# Mutating a nanobody against a DUF4031 protein

The target was a DUF4031 domain-containing protein from Pseudomonadota.

Target sequence: MSVYVDSANIPFRNTLMCHMVADSEEELHAMATSLGMERRWHQKPGTHHSHYDIPIAKKAAALRLGAIEVSRRQLALFLRQRRKALSLDAS

Starting nanobody, numbered sequentially along the chain: QVQLQESGGGLVQAGGSLRLSCAASGRTEDLGKVGWFRQAPGKEREFVAAVVIIIGLTYNADSVKGRFTISRDNAKNTVSLQMNSLKPEDTAVYYCAARSATSRGAGYYDYWGQGTQVTVSS

Predicted structure:
């Protein structure tokens, strides 16, 4: 419910990847662990763009675990709001 | 910094409907999510429904799917919960809660309303 996967199909080796973000890094890592992703694959830690790239083969498992599929545009809006909110908290 | 005020609670017969509203005021541009929770006497507080503010995505707990609809009114800075086909087990205090876009805890909501009572008689 607090984890989002987008509809990207980004080629990587012999697979396609999509992005996974969450309301918090704690929730992001909990889902990643449940999907068998390694922590070292965490991208951009501590920033508004904190995420994992996940194989789309794992998307179905993420959705069964309560992740919500969003469009690439929706993900971009989500991250833009997070960037703005982090700027306001810093002031 | 954010204040939440619920309204619309009351007494209704089983099978009836109610519409709850949550008005948000203060520094609301930081909110990532607004949701509804409920707590019946002697039970733990449980999730009901939420809306992801910037994208308008909504989702419900399984126990209320098909009966409750959360919606957002951008112009009035309010979030509403339409409750249809009410059952006696829906009787609870309903709380509006809001989560900052930067909240760090899993499932954590930063701001809470005082609650509004919903009573469904059989």
């Amino acid at each position: 419910m607090s984890v989002y996967v987008d509809s990207a199909n980004i080629p990587f080796r012999n697979t396609l990847m999509c992005h996974m973000v969450a309301d918090s890094e704690e929730e992001l890592h909990a889902m990643a662990t449940s999907l068998g992703m390694e922590r070292r694959w965490h991208q951009k830690p501590g920033t508004h763009h904190s995420h994992y790239d996940i194989p789309i083969a794992k998307k179905a498992a993420a959705l069964r675990l309560g992740a919500i599929e969003v469009s690439r545009r929706q993900l971009a809006l989500f991250l833009r709001q997070r960037r703005k909110a982090l700027s306001l908290d810093a002031s | 910094q954010v204040q939440l005020q619920e309204s619309g609670g009351g007494l209704v017969q089983a099978g009836g409907s109610l519409r709850l509203s949550c008005a948000a005021s203060g520094r609301t541009e930081d909110l990532g999510k607004v949701g509804w929770f409920r707590q019946a006497p002697g039970k733990e507080r449980e999730f009901v429904a939420a809306v992801v503010i910037i994208i308008g995505l909504t989702y419900n707990a399984d126990s209320v799917k098909g009966r409750f609809t959360i919606s957002r009114d951008n112009a009035k800075n309010t979030v509403s919960l339409q409750m249809n086909s009410l059952k006696p087990e829906d009787t609870a205090v309903y709380y509006c809660a809001a989560r900052s876009a930067t909240s760090r805890g899993a499932g954590y909501y930063d701001y809470w309303g005082q609650g509004t009572q919903v009573t469904v008689s059989s």

All structures and effects described here were predicted by computation at the binding interface, and none was measured.

## D30E+R99W

D30E+R99W was predicted to be severely damaging relative to the starting nanobody. In CDR3, R99 had formed salt bridges with the target's D23 and E27, which a neutral tryptophan could not replace. D30 in CDR1 had only grazed the target. The variant could not be placed reliably on the target, so its contacts were unknown, and the starting design remained the current lead.

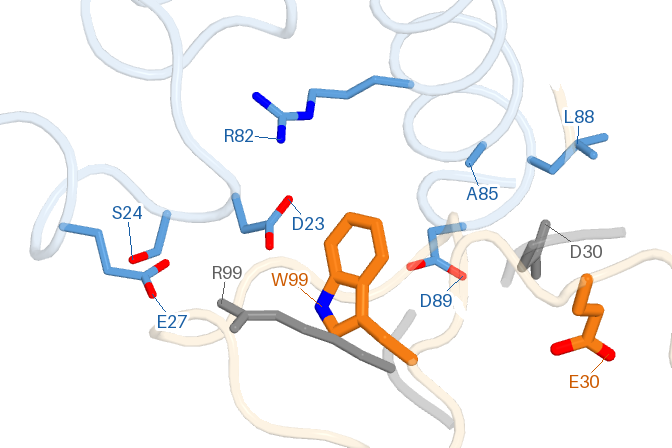
D30E+R99W near target residues D23, E27 and D89, with old side chains in gray, new ones in orange and the target's residues in blue. The close-ups each come from a single predicted structure, whose polar contacts are dashed; the text counts only contacts that most of the models share.

## D30R

On its own, D30R was predicted to be advantageous, and it became the current lead. Where aspartate had brushed the target's Q81 and L88, the longer, positive arginine formed a salt bridge with D89, a likely source of the gain. The backbone hydrogen bond to target Q81 also shifted from binder L31 to E29.

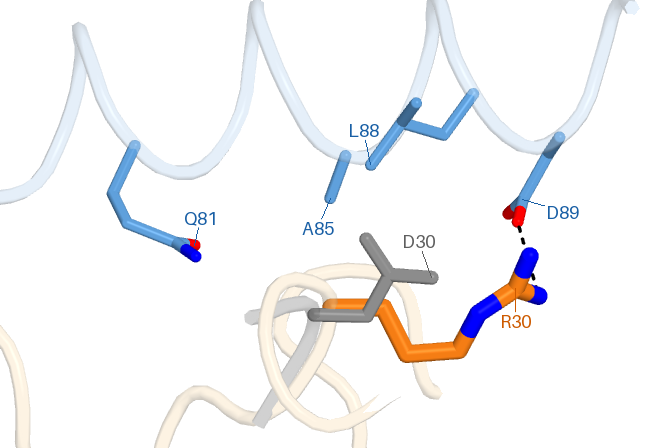
D30R with target residues Q81, A85, L88 and D89.

## V52W+L57F

Enlarging these CDR2 residues with V52W+L57F was predicted to be damaging. W52 kept valine's contacts with the target's Y4 and F78 and added a hydrogen bond to Y4. F57 stayed on target I68 but left Y4 for V70 and Q74. Binder E29 and I54 lost contacts, suggesting that the rings displaced their neighbours. Neither mutation was kept.

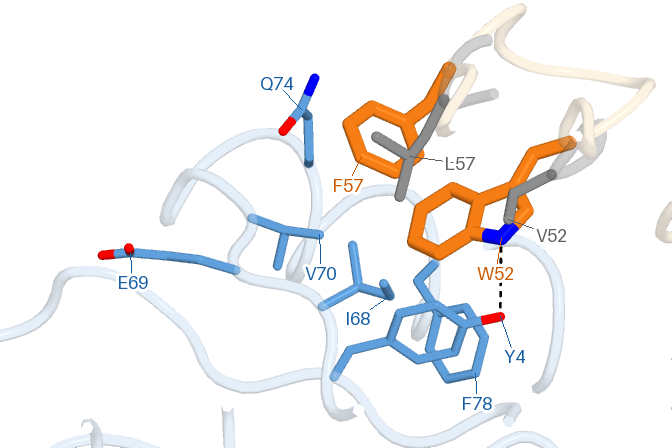
V52W+L57F with target residues Y4, I68, V70, Q74 and F78.

## K33Y+T102F

The prediction for K33Y+T102F was strongly damaging, and the pair was dropped. In CDR1, Y33 preserved the hydrogen bond to target Y4 but lacked lysine's salt bridge with D23. In CDR3, T102 had rested against the target's helical A85 and L86 while hydrogen-bonding to D89; phenylalanine lay against E25, R82 and L86 instead. The added aromatic surface apparently did not make up for the lost polar bonds.

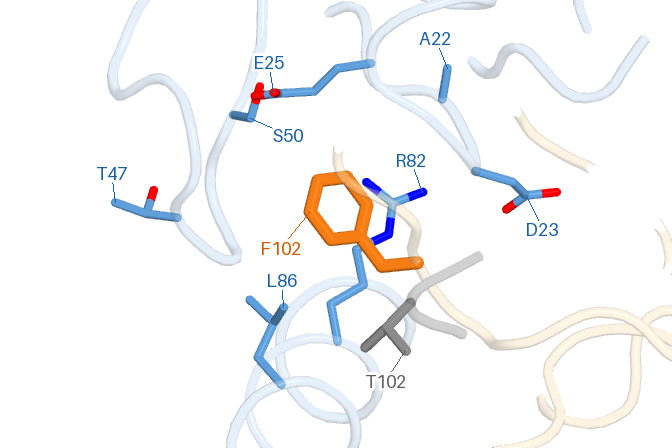
T102F with target residues including E25, R82 and L86.

## A101P+G105S

A101P+G105S was predicted to be highly advantageous and joined D30R in the current lead. P101 retained alanine's backbone hydrogen bond to target R82, and its ring settled against the helix at Q81, R82 and A85. Proline may also have stiffened CDR3. Binder residue 105 stayed at the fringe, so the contacts pointed to proline, although the pair did not isolate it.

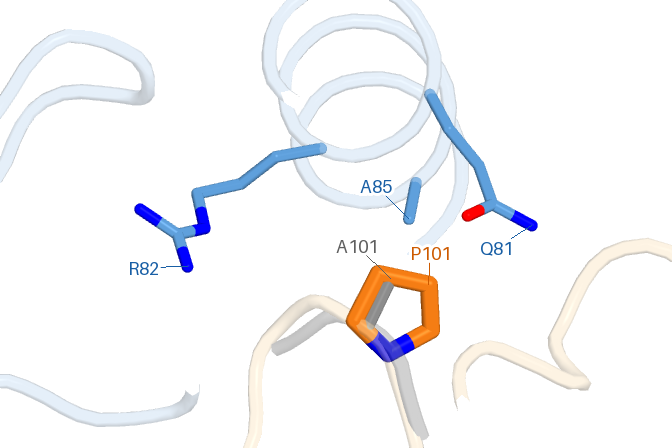
A101P with target residues Q81, R82 and A85.

## T102N+A106R

Against this new lead, T102N+A106R was predicted to be very damaging and was discarded. N102 still touched target L86 but lost threonine's contact with A85 and hydrogen bond to D89. R106 kept alanine's backbone hydrogen bond to target E26 and lay along E26 and E27 without forming a salt bridge. The poorer fit at 102 seemed the likelier cause.

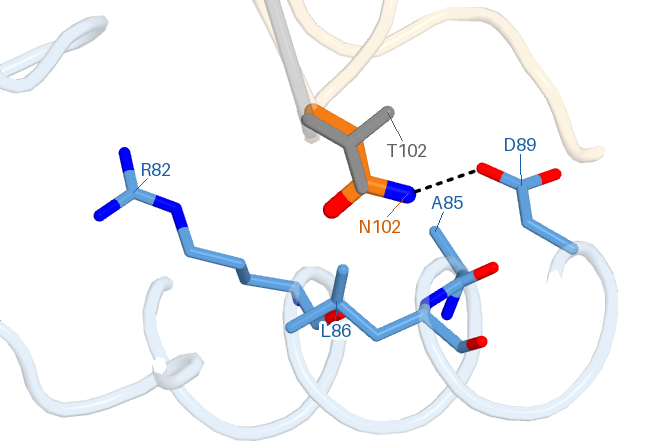
T102N with target residues R82, A85, L86 and D89.

## I54S+S105R

I54S+S105R was predicted to be advantageous, and both mutations entered the current lead. The smaller S54 in CDR2 stayed against target Q81 but gave up L77, while R105, like serine, only skirted the target's S24, E26 and E27. A positive charge near those glutamates may have helped at a distance, but direct contacts did not explain the gain.

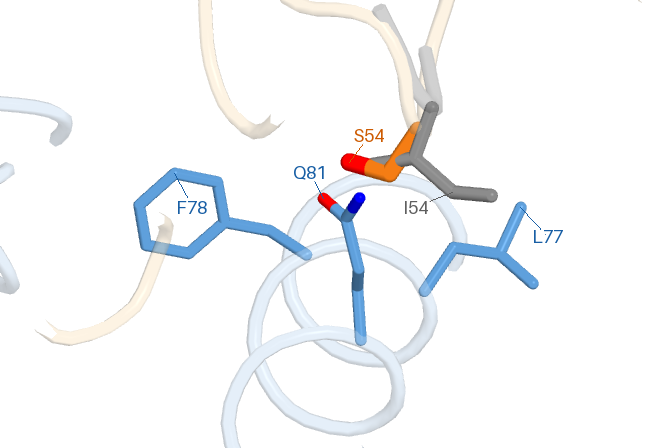
I54S with target residues L77, F78 and Q81.

## R99L+S103D

A strongly damaging effect was predicted for R99L+S103D, which was not retained. Leucine still lay against target D23 but could not reproduce arginine's salt bridges with D23 and E27. D103, as peripheral as the serine before it, brought a negative charge near D23. Both mutations plausibly made CDR3 a poorer match for this acidic patch.

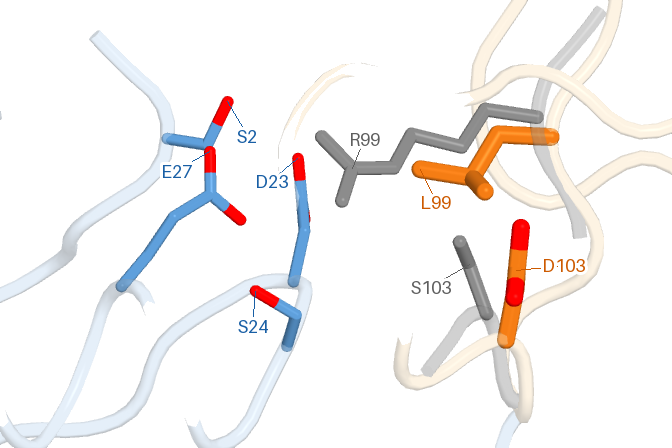
R99L+S103D with target residues S2, D23, S24 and E27.

## A106Y

A106Y was predicted to be tolerated, leaving the current lead unchanged. Tyrosine kept the backbone hydrogen bond to target E26 and spread from E27 onto E26 and A30 of the same helix. The position evidently had room for a large side chain, though the extra contact brought no clear benefit.

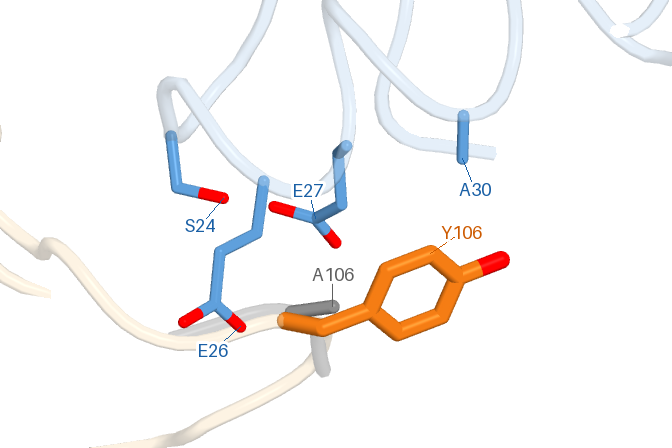
A106Y with target residues S24, E26, E27 and A30.

## V52Y+G107A

Combining V52Y+G107A was predicted to be severely damaging, and neither was adopted. Y52 held valine's contacts with target Y4 and F78 and added hydrogen bonds to Y4 and D23. A107 preserved glycine's backbone bond to target E27, while binder Y59 lost its bond to the backbone of target M1. These contacts did not explain so large a setback; crowding at 52, as suspected with tryptophan, or strain from replacing glycine were both possible.

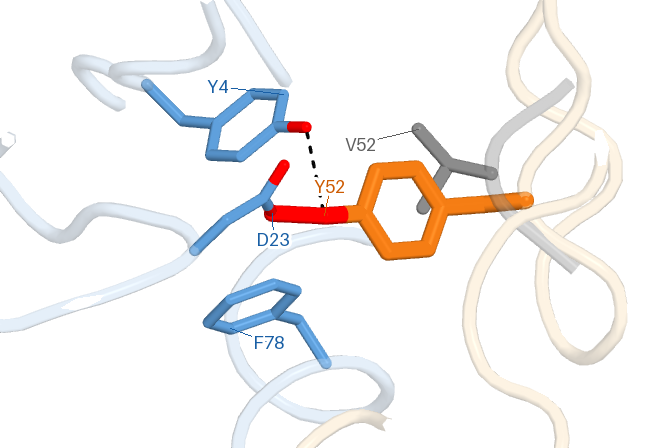
V52Y with target residues Y4, D23 and F78.

## K33Q+S103N

K33Q+S103N, too, was predicted to be highly damaging and was set aside. K33 had tied together the target's M1 backbone, Y4 and D23, whereas neutral glutamine offered only a hydrogen bond to D23. Binder V52 and G107 also lost contacts, and residue 103 remained marginal. As with tyrosine at 33, the missing positive charge was a likely contributor.

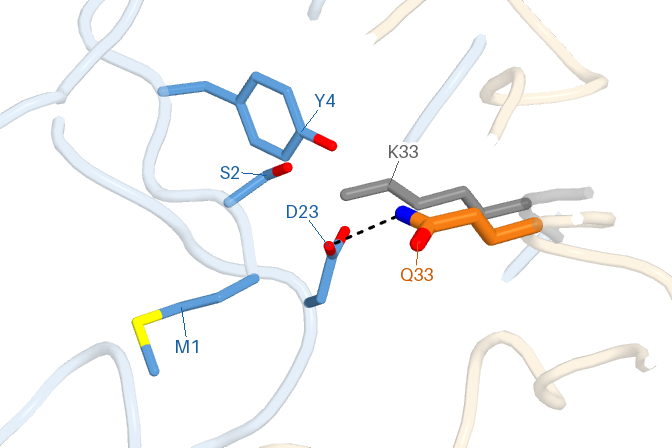
K33Q with target residues M1, S2, Y4 and D23.

## T102R+A106L

The variant T102R+A106L was predicted to be strongly damaging and did not replace the current lead. R102 gained a salt bridge with target D89 and stayed on L86, but lost threonine's contact with A85. L106 kept the backbone bond to target E26 and added side-chain contact there. Since position 106 had accepted tyrosine, the loss more likely arose at 102, where a compact fit seemed to matter more than charge.

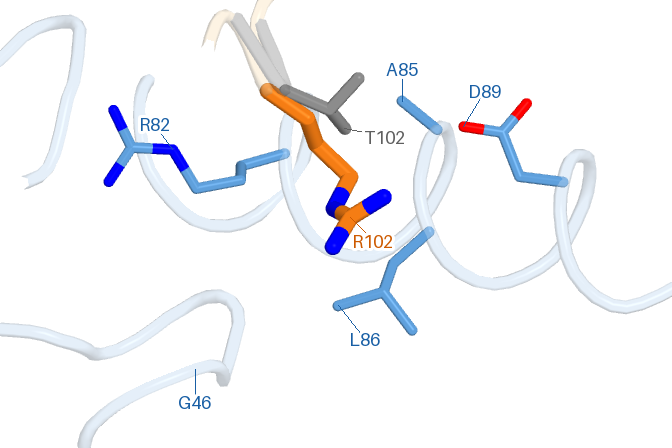
T102R with target residues R82, A85, L86 and D89.

## L31S+R104Q

No appreciable change was predicted for L31S+R104Q, which was tolerated but not carried forward. In CDR1, residue 31 bonded to target Q81 through its backbone, which serine supplied as readily as leucine, and binder E29 gained a similar bond. Q104, like arginine, scarcely reached the target's S24 and E26. Neither original side chain appeared essential.

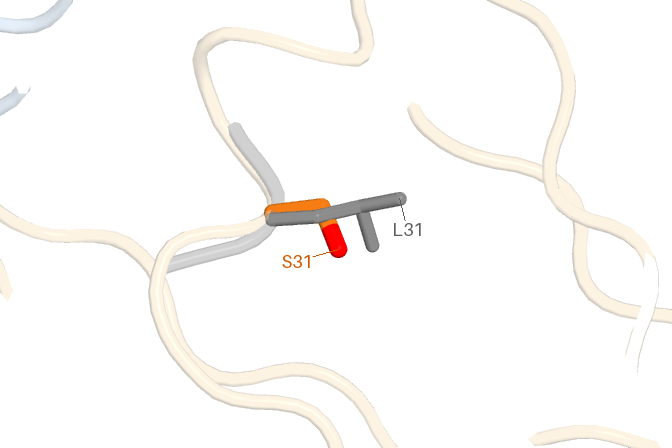
L31S, with no target residue near enough to be drawn.

## R99S+T102S

Shortening both side chains with R99S+T102S was predicted to be very damaging, so the current lead stood. S99 lost the salt bridges to target D23 and E27 and made no consistent contact. S102 kept target L86 and the hydrogen bond to D89 but, lacking threonine's methyl group, left A85. Binder K33 also lost its bonds to target M1 and Y4, suggesting that the disturbance spread.

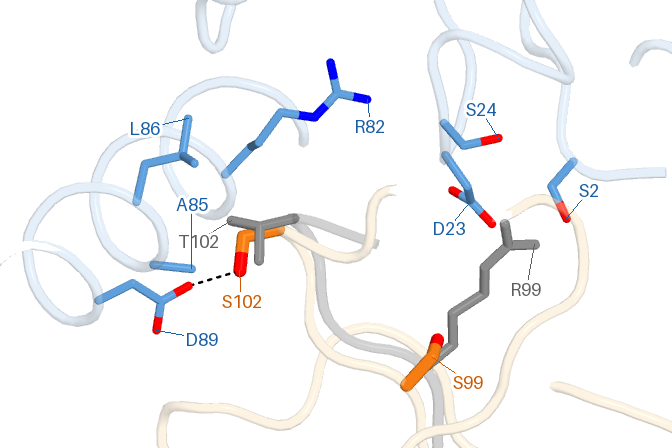
R99S+T102S with target residues including D23, A85, L86 and D89.

## P101D

The single mutation P101D was predicted to be severely damaging and was rejected. Aspartate hydrogen-bonded to target Q81 and still touched A85, but no longer packed against Q81 and R82 as proline had. Binder L31 lost its backbone bond to Q81 as well. This variant isolated position 101 and suggested that a snug, rigid ring suited the helix much better than a carboxylate.

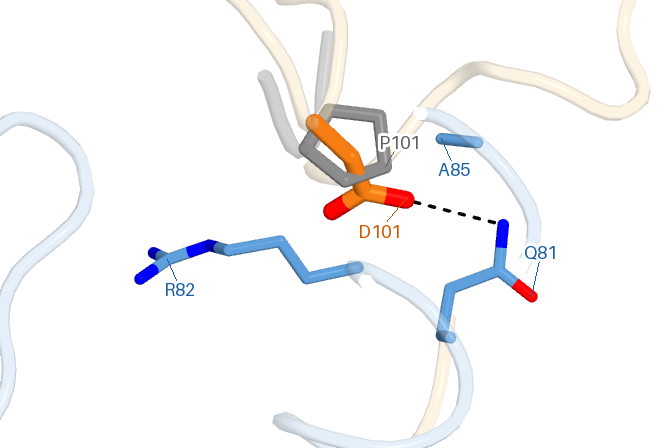
P101D with target residues Q81, R82 and A85.

## R105K+A106M

R105K+A106M was predicted to be tolerated, with no gain to displace the current lead. Lysine conserved the positive charge at the edge of the target's E26 and E27. Methionine kept the backbone bond to E26 and lay along both glutamates, again suggesting that position 106 worked chiefly through its main chain.

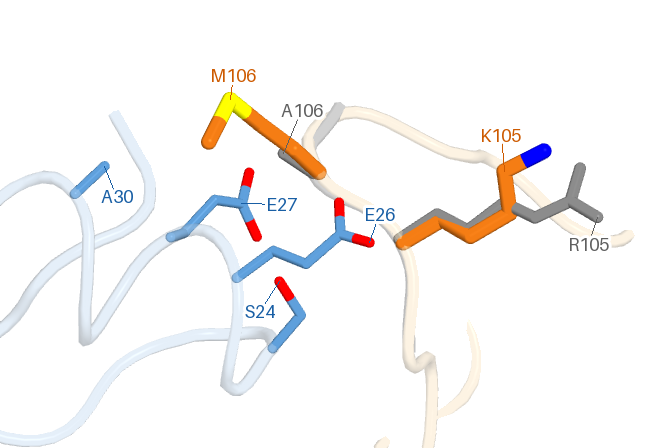
R105K+A106M with target residues S24, E26, E27 and A30.

## G32A+R99Y

For G32A+R99Y, the predicted effect was strongly damaging, and neither mutation was kept. Y99 lay against target D23 and hydrogen-bonded to its backbone, but the salt bridges with D23 and E27 were gone. A32 in CDR1, like glycine, only grazed target Q81, though binder P101 lost its contact there. Lost charge at 99 was again a plausible cause, with a contribution from G32A not excluded.

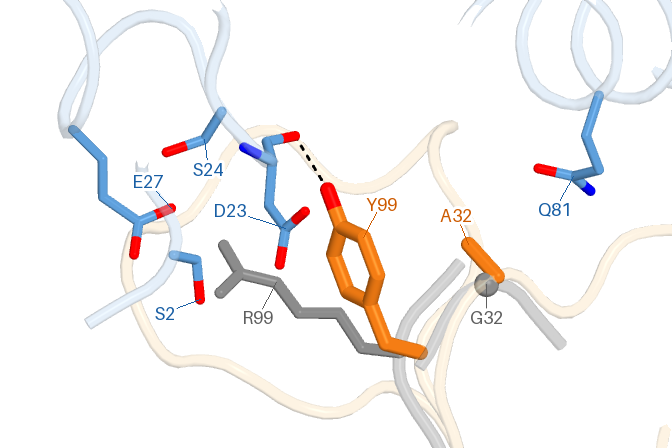
G32A+R99Y with target residues D23, E27 and Q81.

## The final design and what the target favors

The best design overall carried D30R+I54S+A101P+S105R, with position 105 having passed through serine. It was predicted to be highly advantageous over the start, and its interface was modelled with confidence.

Final nanobody: QVQLQESGGGLVQAGGSLRLSCAASGRTERLGKVGWFRQAPGKEREFVAAVVISIGLTYNADSVKGRFTISRDNAKNTVSLQMNSLKPEDTAVYYCAARSPTSRRAGYYDYWGQGTQVTVSS

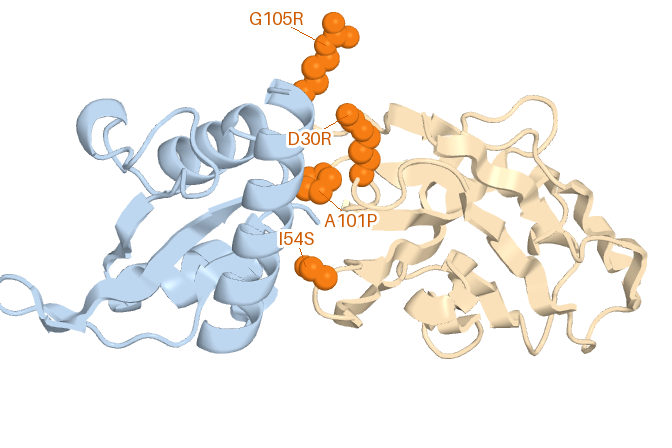
The whole final complex, with the target in pale blue, the binder in pale orange and side chains that differ from the start as orange spheres.

The predictions favored positive side chains facing the target's acidic residues: binder K33 at D23, R99 at D23 and E27, and R30 at D89. Every variant that neutralized 33 or 99 fared much worse, although each carried a second mutation.

Along the target helix from Q81 to D89, they favored compact residues that fitted closely. Binder P101 covered Q81, R82 and A85, while T102 combined contact at A85 and L86 with a hydrogen bond to D89. Every replacement at 102, always tested in a pair, lost A85 and accompanied a large setback.

In CDR2, the favored design kept aliphatic V52, I55 and L57 against the target's Y4, I68, L77 and F78, with Y59 at M1 and serine sufficing at 54. Binder positions 31, 106 and 107 supplied backbone hydrogen bonds; 31 and 106 accepted other side chains, while glycine remained the safer choice at 107.

The predictions argued against removing charge at binder positions 33 or 99, placing aspartate at 101, replacing T102, or introducing large aromatics at 52. Added contacts, even a new salt bridge, were no guarantee of stronger predicted binding.